# Fitting a helical minibinder to hemoglobin-like protein HbN

How do you cover a hydrophobic surface without stranding the polar groups mixed into it? That was the problem at this site on the hemoglobin-like protein HbN from Alphaproteobacteria, where phenylalanines, valines and isoleucines lay among histidines and charged residues. The binder was a 71-residue minibinder that met the site mainly through its first helix.

Target sequence: MSQTLYDKYGGFKTVSRIVMTFYDLVLDSDEVGGFFEDVDLPRLVDHQTKFISSLLGGPVSFNDDRLLAVHRTLDIGHADFDFISNLLCEALEAHGMSEADIKTTLAAVDSKRHVIVTTS

Starting binder: SPREVHLLLALAVLLAIHLAFALEEREELRRREEEGEEIEEEEAERTFTPEELAKLARAIEKAMRAYRAAR

Co-folded model of the target and the binder:
């Protein structure tokens, strides 16, 4: 049986570090960073780590219907999704993931496009 | 800036994923209690309260309001 990308790169700990790098990219702006002051960052990171872990073949599952429900009213477009996906790519590169493995990871992320993008 | 506008939307998406997990964890805990399971205090403390869920929903709304105003 092939090793999952989750196992290959070090499991939950590595995914957590990738997620933290991703948030550093999002919080690069002081204006955006101010929106986090009402958010429990450790719990946020934990949930995001679980989400990414699931996409990398880790021992985590999540409910697509719930994901769709929470994104339904946000009017997220395909260009918005592409921006977020490219930002994740930057975080993956920062942690030394190979180009081939990054491509595999982003394809898994793209499989969630239909539950996150709620506009045609 | 165009980049900052997209970062606001990225934040809103990330917070929405966070909310999805929080809601699922709370519903799963409720189902286990309804089925008669005893829930450990530490597990219950990690699960989002209704007040915490409302706070997260307001954070998402705040980020989306800023995004819509800026685009």
């Amino acid at each position: 049986m092939s090793q999952t990308l989750y196992d290959k790169y070090g499991g939950f700990k590595t995914v957590s570090r990738i997620v933290m790098t991703f948030y550093d990219l999002v919080l690069d702006s002081d204006e955006v960073g101010g929106f986090f002051e009402d958010v429990d960052l450790p719990r946020l990171v934990d949930h995001q780590t679980k989400f990414i872990s699931s996409l990398l073949g880790g021992p985590v599952s999540f409910n697509d219907d719930r994901l769709l429900a929470v994104h339904r009213t946000l009017d997220i477009g395909h260009a918005d999704f592409d921006f977020i996906s490219n930002l994740l790519c930057e975080a993956l590169e920062a942690h030394g993931m190979s180009e081939a493995d990054i491509k595999t990871t982003l394809a898994a992320v793209d499989s969630k496009r239909h539950v996150i993008v709620t506009t045609s | 800036s165009p980049r900052e506008v997209h970062l606001l939307l990225a934040l809103a998406v990330l917070l929405a994923i966070h909310l999805a997990f929080a809601l699922e964890e709370r519903e799963e805990l409720r189902r286990r209690e309804e089925e008669g399971e005893e829930i450990e205090e530490e597990e219950a403390e990690r699960t989002f309260t209704p007040e915490e869920l409302a706070k997260l929903a307001r954070a998402i709304e705040k980020a989306m309001r800023a995004y819509r105003a800026a685009r």

All structures and binding effects here were computed, and none was measured. Each mutant was compared with the parent sequence, meaning the best design up to that point.

## E4L, L14M and M64H

Against the target, the E4L/L14M/M64H form was predicted to perform better than the parent sequence. In binder helix 1, Leu4 gave up a hydrogen bond to target Ser29 and packed against target Glu31, removing a close pair of negative charges. Met14 stayed against target Phe22 and Tyr23 and reached Val26. In helix 3, His64 added a hydrogen bond to the backbone of target Leu74. Any of these could have helped, and all three were carried forward.

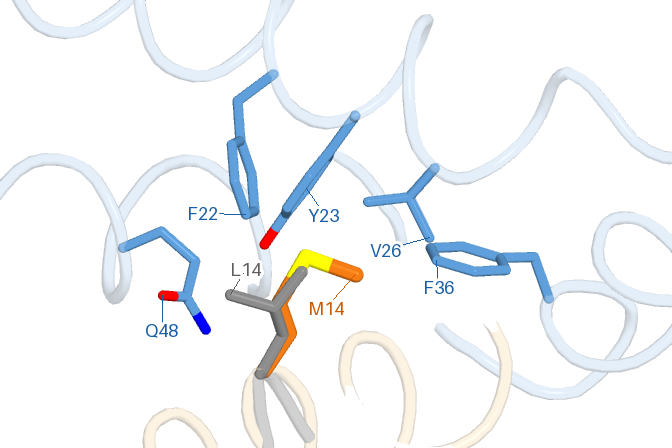
L14M, with the old side chain in gray, the new one in orange, and target Phe22, Tyr23, Val26, Phe36 and Gln48 in blue. Each close-up shows one of several predicted models, with close polar atoms joined by dashes; some don't hold up in repeat predictions, and the text doesn't count them.

## L15R

Compared with the parent sequence, L15R gave weaker predicted binding. The helix 1 leucine had rested against target Val39 and Leu44, whereas arginine made a hydrogen bond to the backbone of target Phe35. That was probably poor compensation for losing hydrophobic packing and bringing a charge into nonpolar surroundings. Leucine stayed.

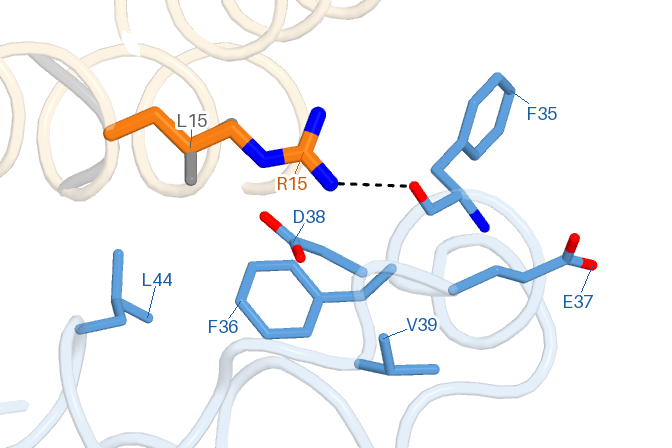
L15R with target Phe35, Phe36, Val39 and Leu44.

## E27W

The modelled affinity with E27W roughly equalled that of the parent sequence. Glutamate and tryptophan alike only grazed target Arg66 from this position late in helix 1, so there was apparently little to gain or lose. The mutation was not kept.

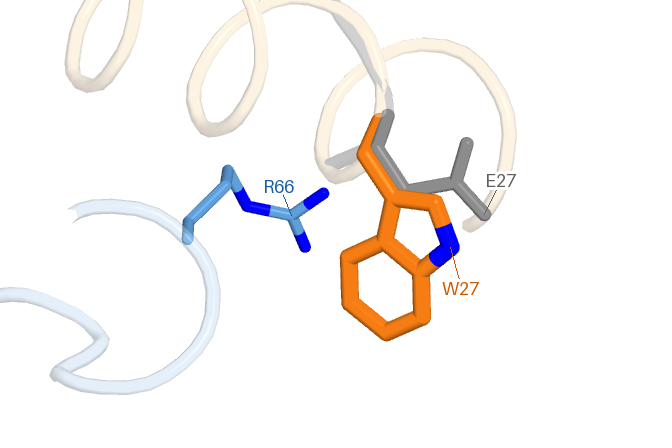
E27W beside target Arg66.

## L23Y, E25Q and E52Q

The L23Y/E25Q/E52Q form was predicted to perform far worse than the parent sequence. Binder Tyr23 lay against target Arg66, as leucine had. In helix 1, however, Gln25 lost the glutamate's hydrogen bond to target His47 and its salt bridge to Lys50, while Gln52 in helix 3 lost a salt bridge to target Arg43. Neutralizing acids that faced basic residues was the likely cost, though their shares could not be separated.

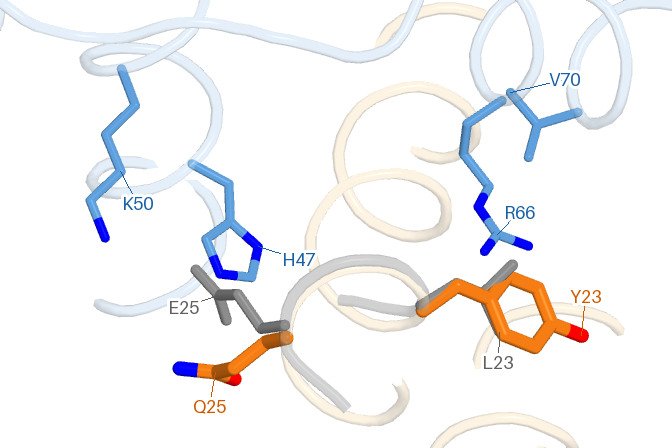
E25Q and L23Y with target His47, Lys50, Arg66 and Val70.

## R3W, F48M and K62I

Next to the parent sequence, R3W/F48M/K62I was computed to bind more weakly. Binder Trp3 gained packing against target Phe83, but Met48, in a loop, kept target Arg43 while losing the phenylalanine's contact with His47. Ile62 in helix 3 still met target Phe35, and binder Lys55 came away from target Asp38. The losses may have outweighed the new aromatic contact.

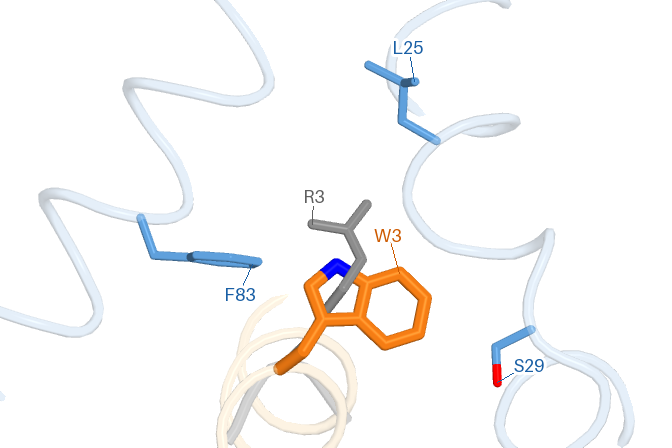
R3W with target Leu25, Ser29 and Phe83.

## L11V

The predicted affinity conferred by L11V exceeded that of the parent sequence. This helix 1 leucine had contacted target Val32, Phe35 and Phe36, and valine retained Val32 and Phe36 in this model. Meanwhile, binder Leu15 gained contact with target Phe36, and binder Arg3 with target Phe83. The shorter side chain may have let its neighbours settle closer. L11V was carried forward.

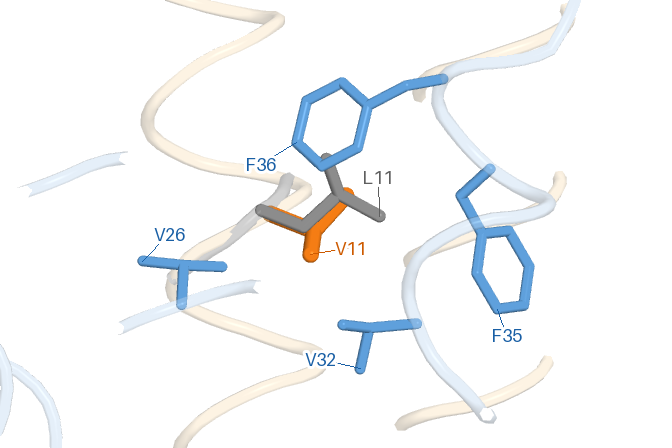
L11V among target Val26, Val32, Phe35 and Phe36.

## Y67F

Against the target, the Y67F form was expected to perform on a par with the parent sequence. Removing this helix 3 hydroxyl eliminated a hydrogen bond to target Asp80 and left the ring skimming target Leu74 and Asp75. The bond apparently added little, perhaps because water could replace it. Tyrosine was retained.

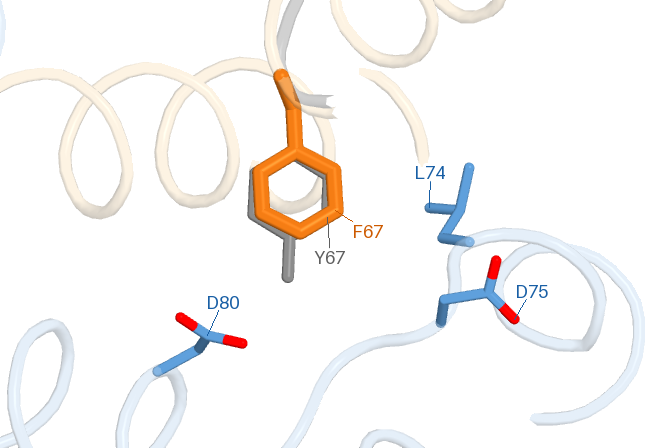
Y67F with target Leu74, Asp75 and Asp80.

## L8W

L8W came out weaker than the parent sequence in predicted binding. Tryptophan kept the helix 1 leucine's contacts with target Val32 and Phe35 and added Glu31, but its neighbours suffered. Binder Val11 lost target Val32, binder Leu15 shifted from target Phe36 to Phe35, and binder Arg3 lost a salt bridge to target Asp28. The bulky indole probably disturbed the seating of the helix.

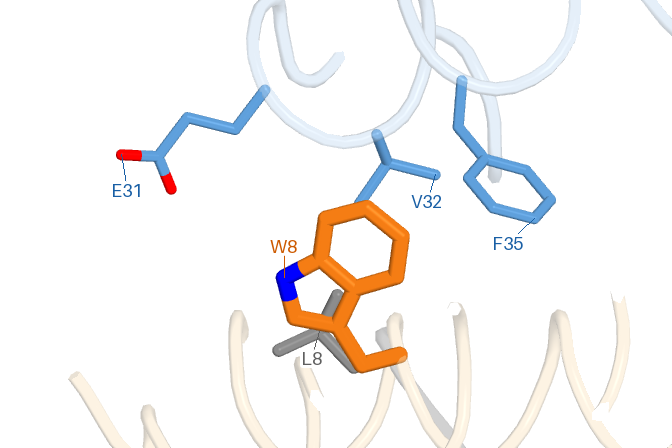
L8W with target Glu31, Val32 and Phe35.

## R3Q

The computed affinity with R3Q about matched that of the parent sequence. Near the start of helix 1, glutamine preserved the packing against target Phe83 but lost the salt bridge to Asp28, suggesting that this ion pair was dispensable. Arginine stayed.

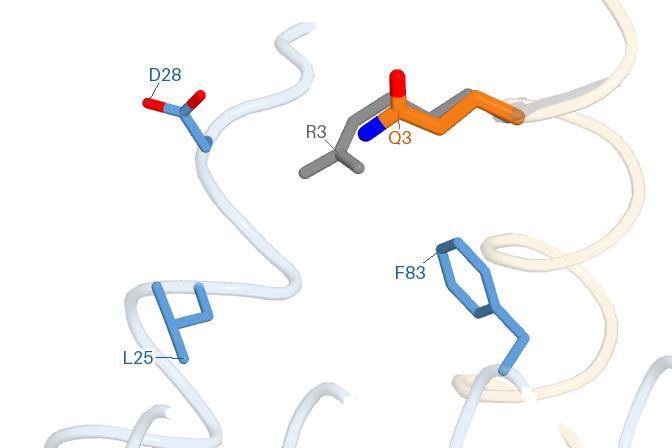
R3Q with target Leu25, Asp28 and Phe83.

## L7V, L8V and H18R

The L7V/L8V/H18R form was predicted to perform far worse than the parent sequence. In the parent's helix 1, Leu7 had contacted target Val26 and Phe83, Leu8 had covered target Val32 and Phe35, and His18 had hydrogen-bonded to target His47. The mutant could not be placed reliably on the target, so there were no new contacts to explain the result.

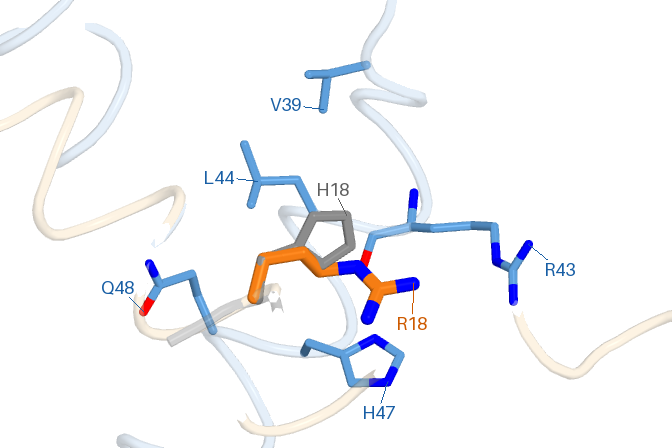
H18R with target Val39, Arg43, Leu44, His47 and Gln48.

## L15I, A22L and A59I

Set against the parent sequence, L15I/A22L/A59I had weaker modelled binding. Binder Ile15 kept target Phe36 but lost Val39. The larger replacements for alanine added packing, Leu22 against target Arg43 and His47, and Ile59 against target Phe35. The polar network also shifted: binder Glu25 switched from target Lys50 to Arg43, binder Glu52 lost its salt bridge, and binder His18 lost its backbone hydrogen bond with target His47. The extra bulk may have displaced more useful interactions.

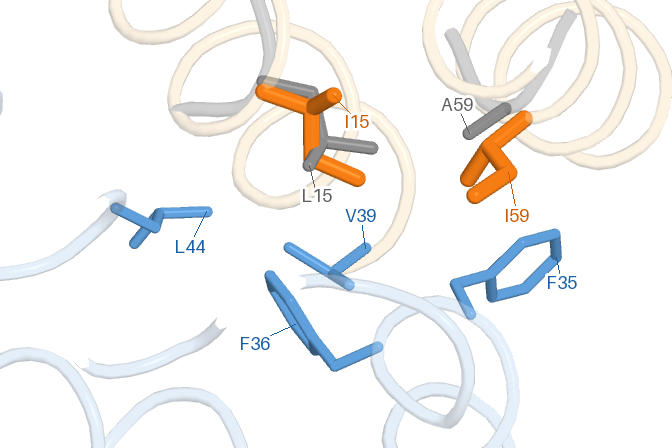
L15I and A59I with target Phe35, Phe36, Val39 and Leu44.

## L7V, E25N and H64I

The predicted affinity conferred by L7V/E25N/H64I trailed far behind that of the parent sequence. Binder Val7 exchanged target Phe83 for Val32, and neighbouring His6 lost its hold on target Ala79 and Asp80. Asn25 still hydrogen-bonded to target His47 but could not form the Lys50 salt bridge. Ile64 touched target Leu74 without hydrogen-bonding to its backbone. With losses in separate regions, no single mutation could be blamed.

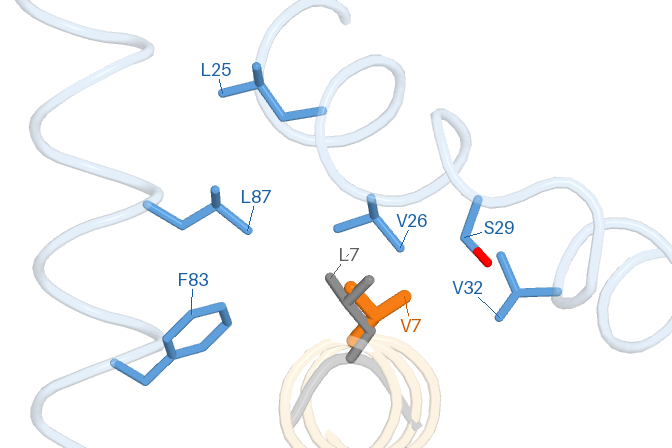
L7V among target Val26, Val32, Phe83 and Leu87.

## L9A

Against the target, the L9A form was predicted to perform better than the parent sequence. In helix 1, alanine gave up target Ile76 and stayed against Asp80. Binder Ile17 lost target Gln48, but binder Val13 reached target Ile116, and His64 and Tyr67 in helix 3 gained hydrogen bonds to the target backbone at Thr73 and Asp75, respectively. Removing bulk plausibly let the binder approach this target loop. L9A was carried forward.

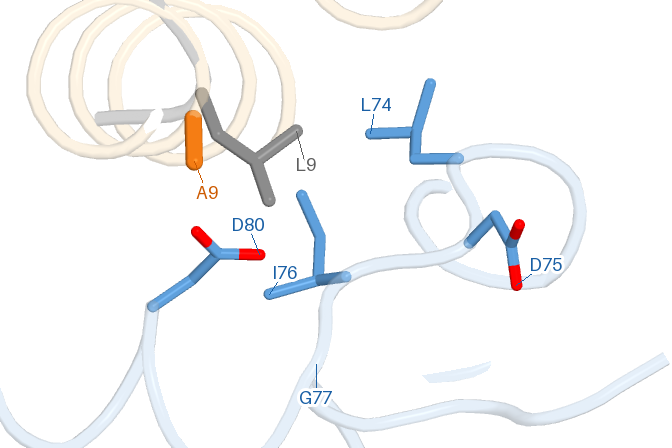
L9A with target Leu74, Asp75, Ile76, Gly77 and Asp80.

## L8A, A9L and I17A

Relative to the parent sequence, L8A/A9L/I17A was weaker in computed binding. Binder Ala8 lost target Val32, and Ala17 no longer reached target Phe51. Restoring Leu9 recovered target Ile76, while binder Val13 lost target Ile116. The reversal at position 9 probably cost something, given the L9A result, and the two truncations may have added to it by leaving hydrophobic surface uncovered.

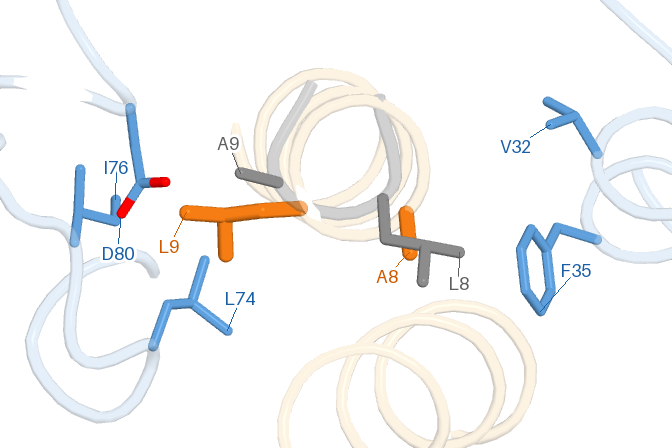
A9L and L8A with target Val32, Phe35, Ile76 and Asp80.

## H6R, H18F and K62R

The modelled affinity with H6R/H18F/K62R fell far below that of the parent sequence. Binder Arg6 turned a hydrogen bond with target Asp80 into a salt bridge, while Arg62 in helix 3 lost the lysine's salt bridge to target Glu37. Binder Phe18 kept the histidine's packing but none of its hydrogen bonding to target His47. This mutant alone could not show which change mattered.

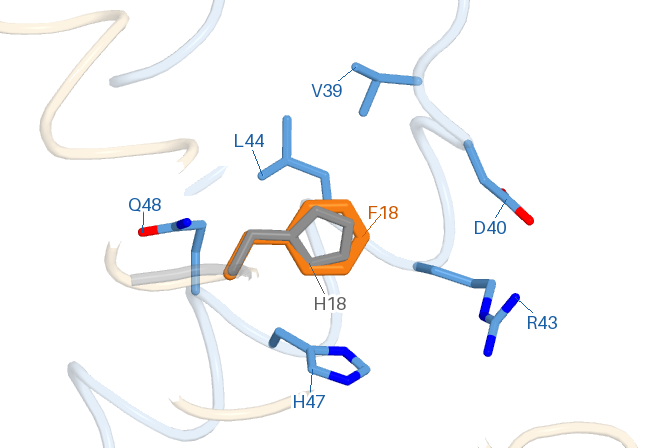
H18F with target Val39, Arg43, Leu44 and His47.

## H6Y, M14F and L15Y

The H6Y/M14F/L15Y form was expected to perform worse than the parent sequence. Along helix 1, Tyr6 lost the hydrogen bond to target Asp80, and Phe14 lost both contact with target Phe36 and the backbone hydrogen bond with Gln48. Tyr15 added target Leu44 and a hydrogen bond to the Phe35 backbone. Together, the larger rings may have been too bulky for this face.

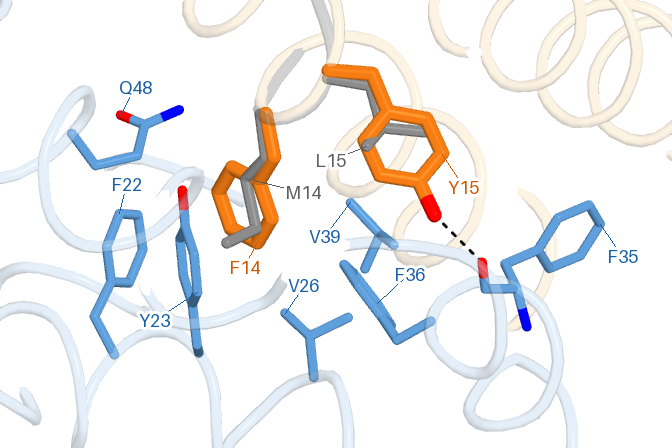
M14F and L15Y with target Phe22, Tyr23, Phe35, Phe36 and Gln48.

## E24Y

E24Y and the parent sequence were about equivalent in predicted binding. The helix 1 glutamate had formed a salt bridge with target Arg66, and tyrosine packed against the same residue. Aromatic rings can pair well with arginine, so this may have been an even trade. Glutamate was retained.

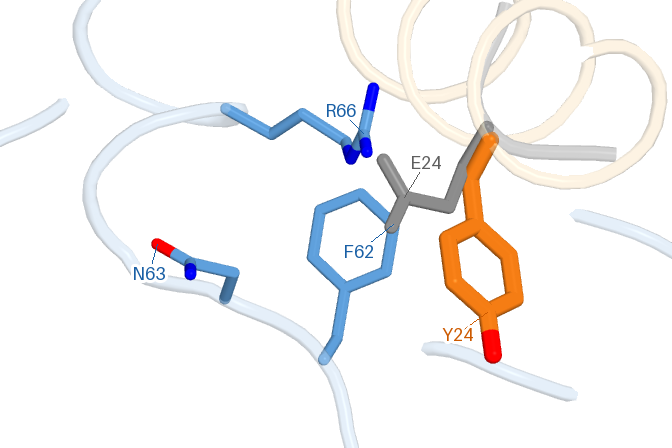
E24Y with target Phe62, Asn63 and Arg66.

## H18F

The predicted affinity conferred by H18F alone trailed that of the parent sequence by a wide margin. Phenylalanine preserved this helix 1 position's packing against target Arg43, Leu44 and His47 and even added Val39, but the hydrogen bonds with His47 disappeared. The imidazole's polar character therefore seemed to matter more than extra hydrophobic contact. This mutation could have been enough to explain the H6R/H18F/K62R result.

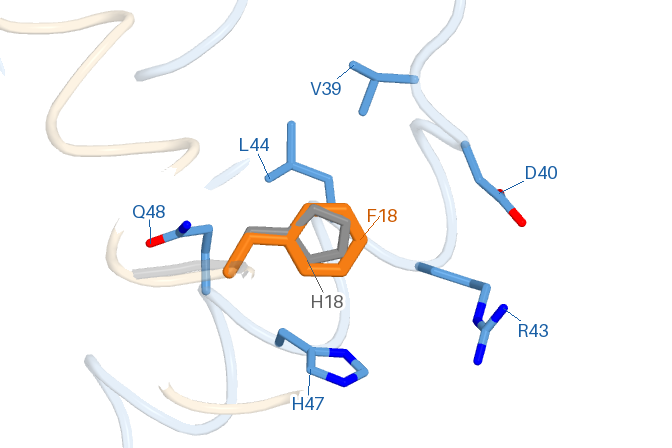
H18F among target Val39, Asp40, Arg43, Leu44, His47 and Gln48.

## L4R, R46K and E52D

Against the target, the L4R/R46K/E52D form was computed to perform on a par with the parent sequence. Binder Arg4 only brushed target Glu31, where leucine had packed. Lys46 in helix 2 kept the backbone hydrogen bond with target Arg43, and Asp52 in helix 3 kept the salt bridge to it. Preserving those interactions probably limited the effect, and none of the mutations was adopted.

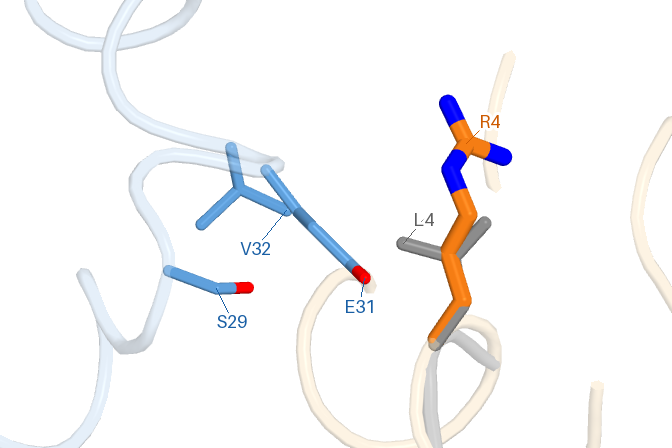
L4R with target Ser29, Glu31 and Val32.

## The resulting design and what HbN wanted

The best design carried E4L, L9A, L11V, L14M and M64H, and its predicted binding was far better than that of the starting binder.

Final binder: SPRLVHLLAAVAVMLAIHLAFALEEREELRRREEEGEEIEEEEAERTFTPEELAKLARAIEKAHRAYRAAR

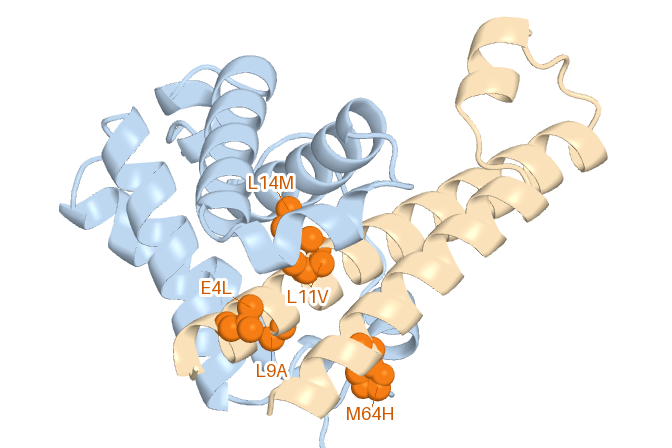
The whole final complex, with the target in pale blue, the binder in pale orange and the side chains that differ from the start as orange spheres.

The predictions favored a closely sized hydrophobic face on binder helix 1. Leu7, Leu8, Val11, Met14 and Leu15 covered the target patch around Phe22, Val26, Val32, Phe35 and Phe36, while binder Val13, Ile17 and Phe21 extended the packing to target Ile84, Phe51 and Phe62. Alanine at binder position 9 and valine at 11 each outperformed leucine, whereas tryptophan at 8 and arginine at 15 were disfavored. Trimming positions 7, 8 or 17 appeared only in combinations that lost ground.

Among polar contacts, the predictions most clearly favored histidine at binder position 18, hydrogen-bonded to target His47. They also supported glutamate at 25 facing target Lys50, an acid at 52 facing target Arg43, and histidine at 64 against the target loop backbone, although that evidence came from combined mutations. Binder positions 3, 24, 27 and 67 tolerated the single substitutions tried. The changes to avoid were those that crowded or charged the hydrophobic face, or stripped polar partners from target Arg43, His47 and Lys50.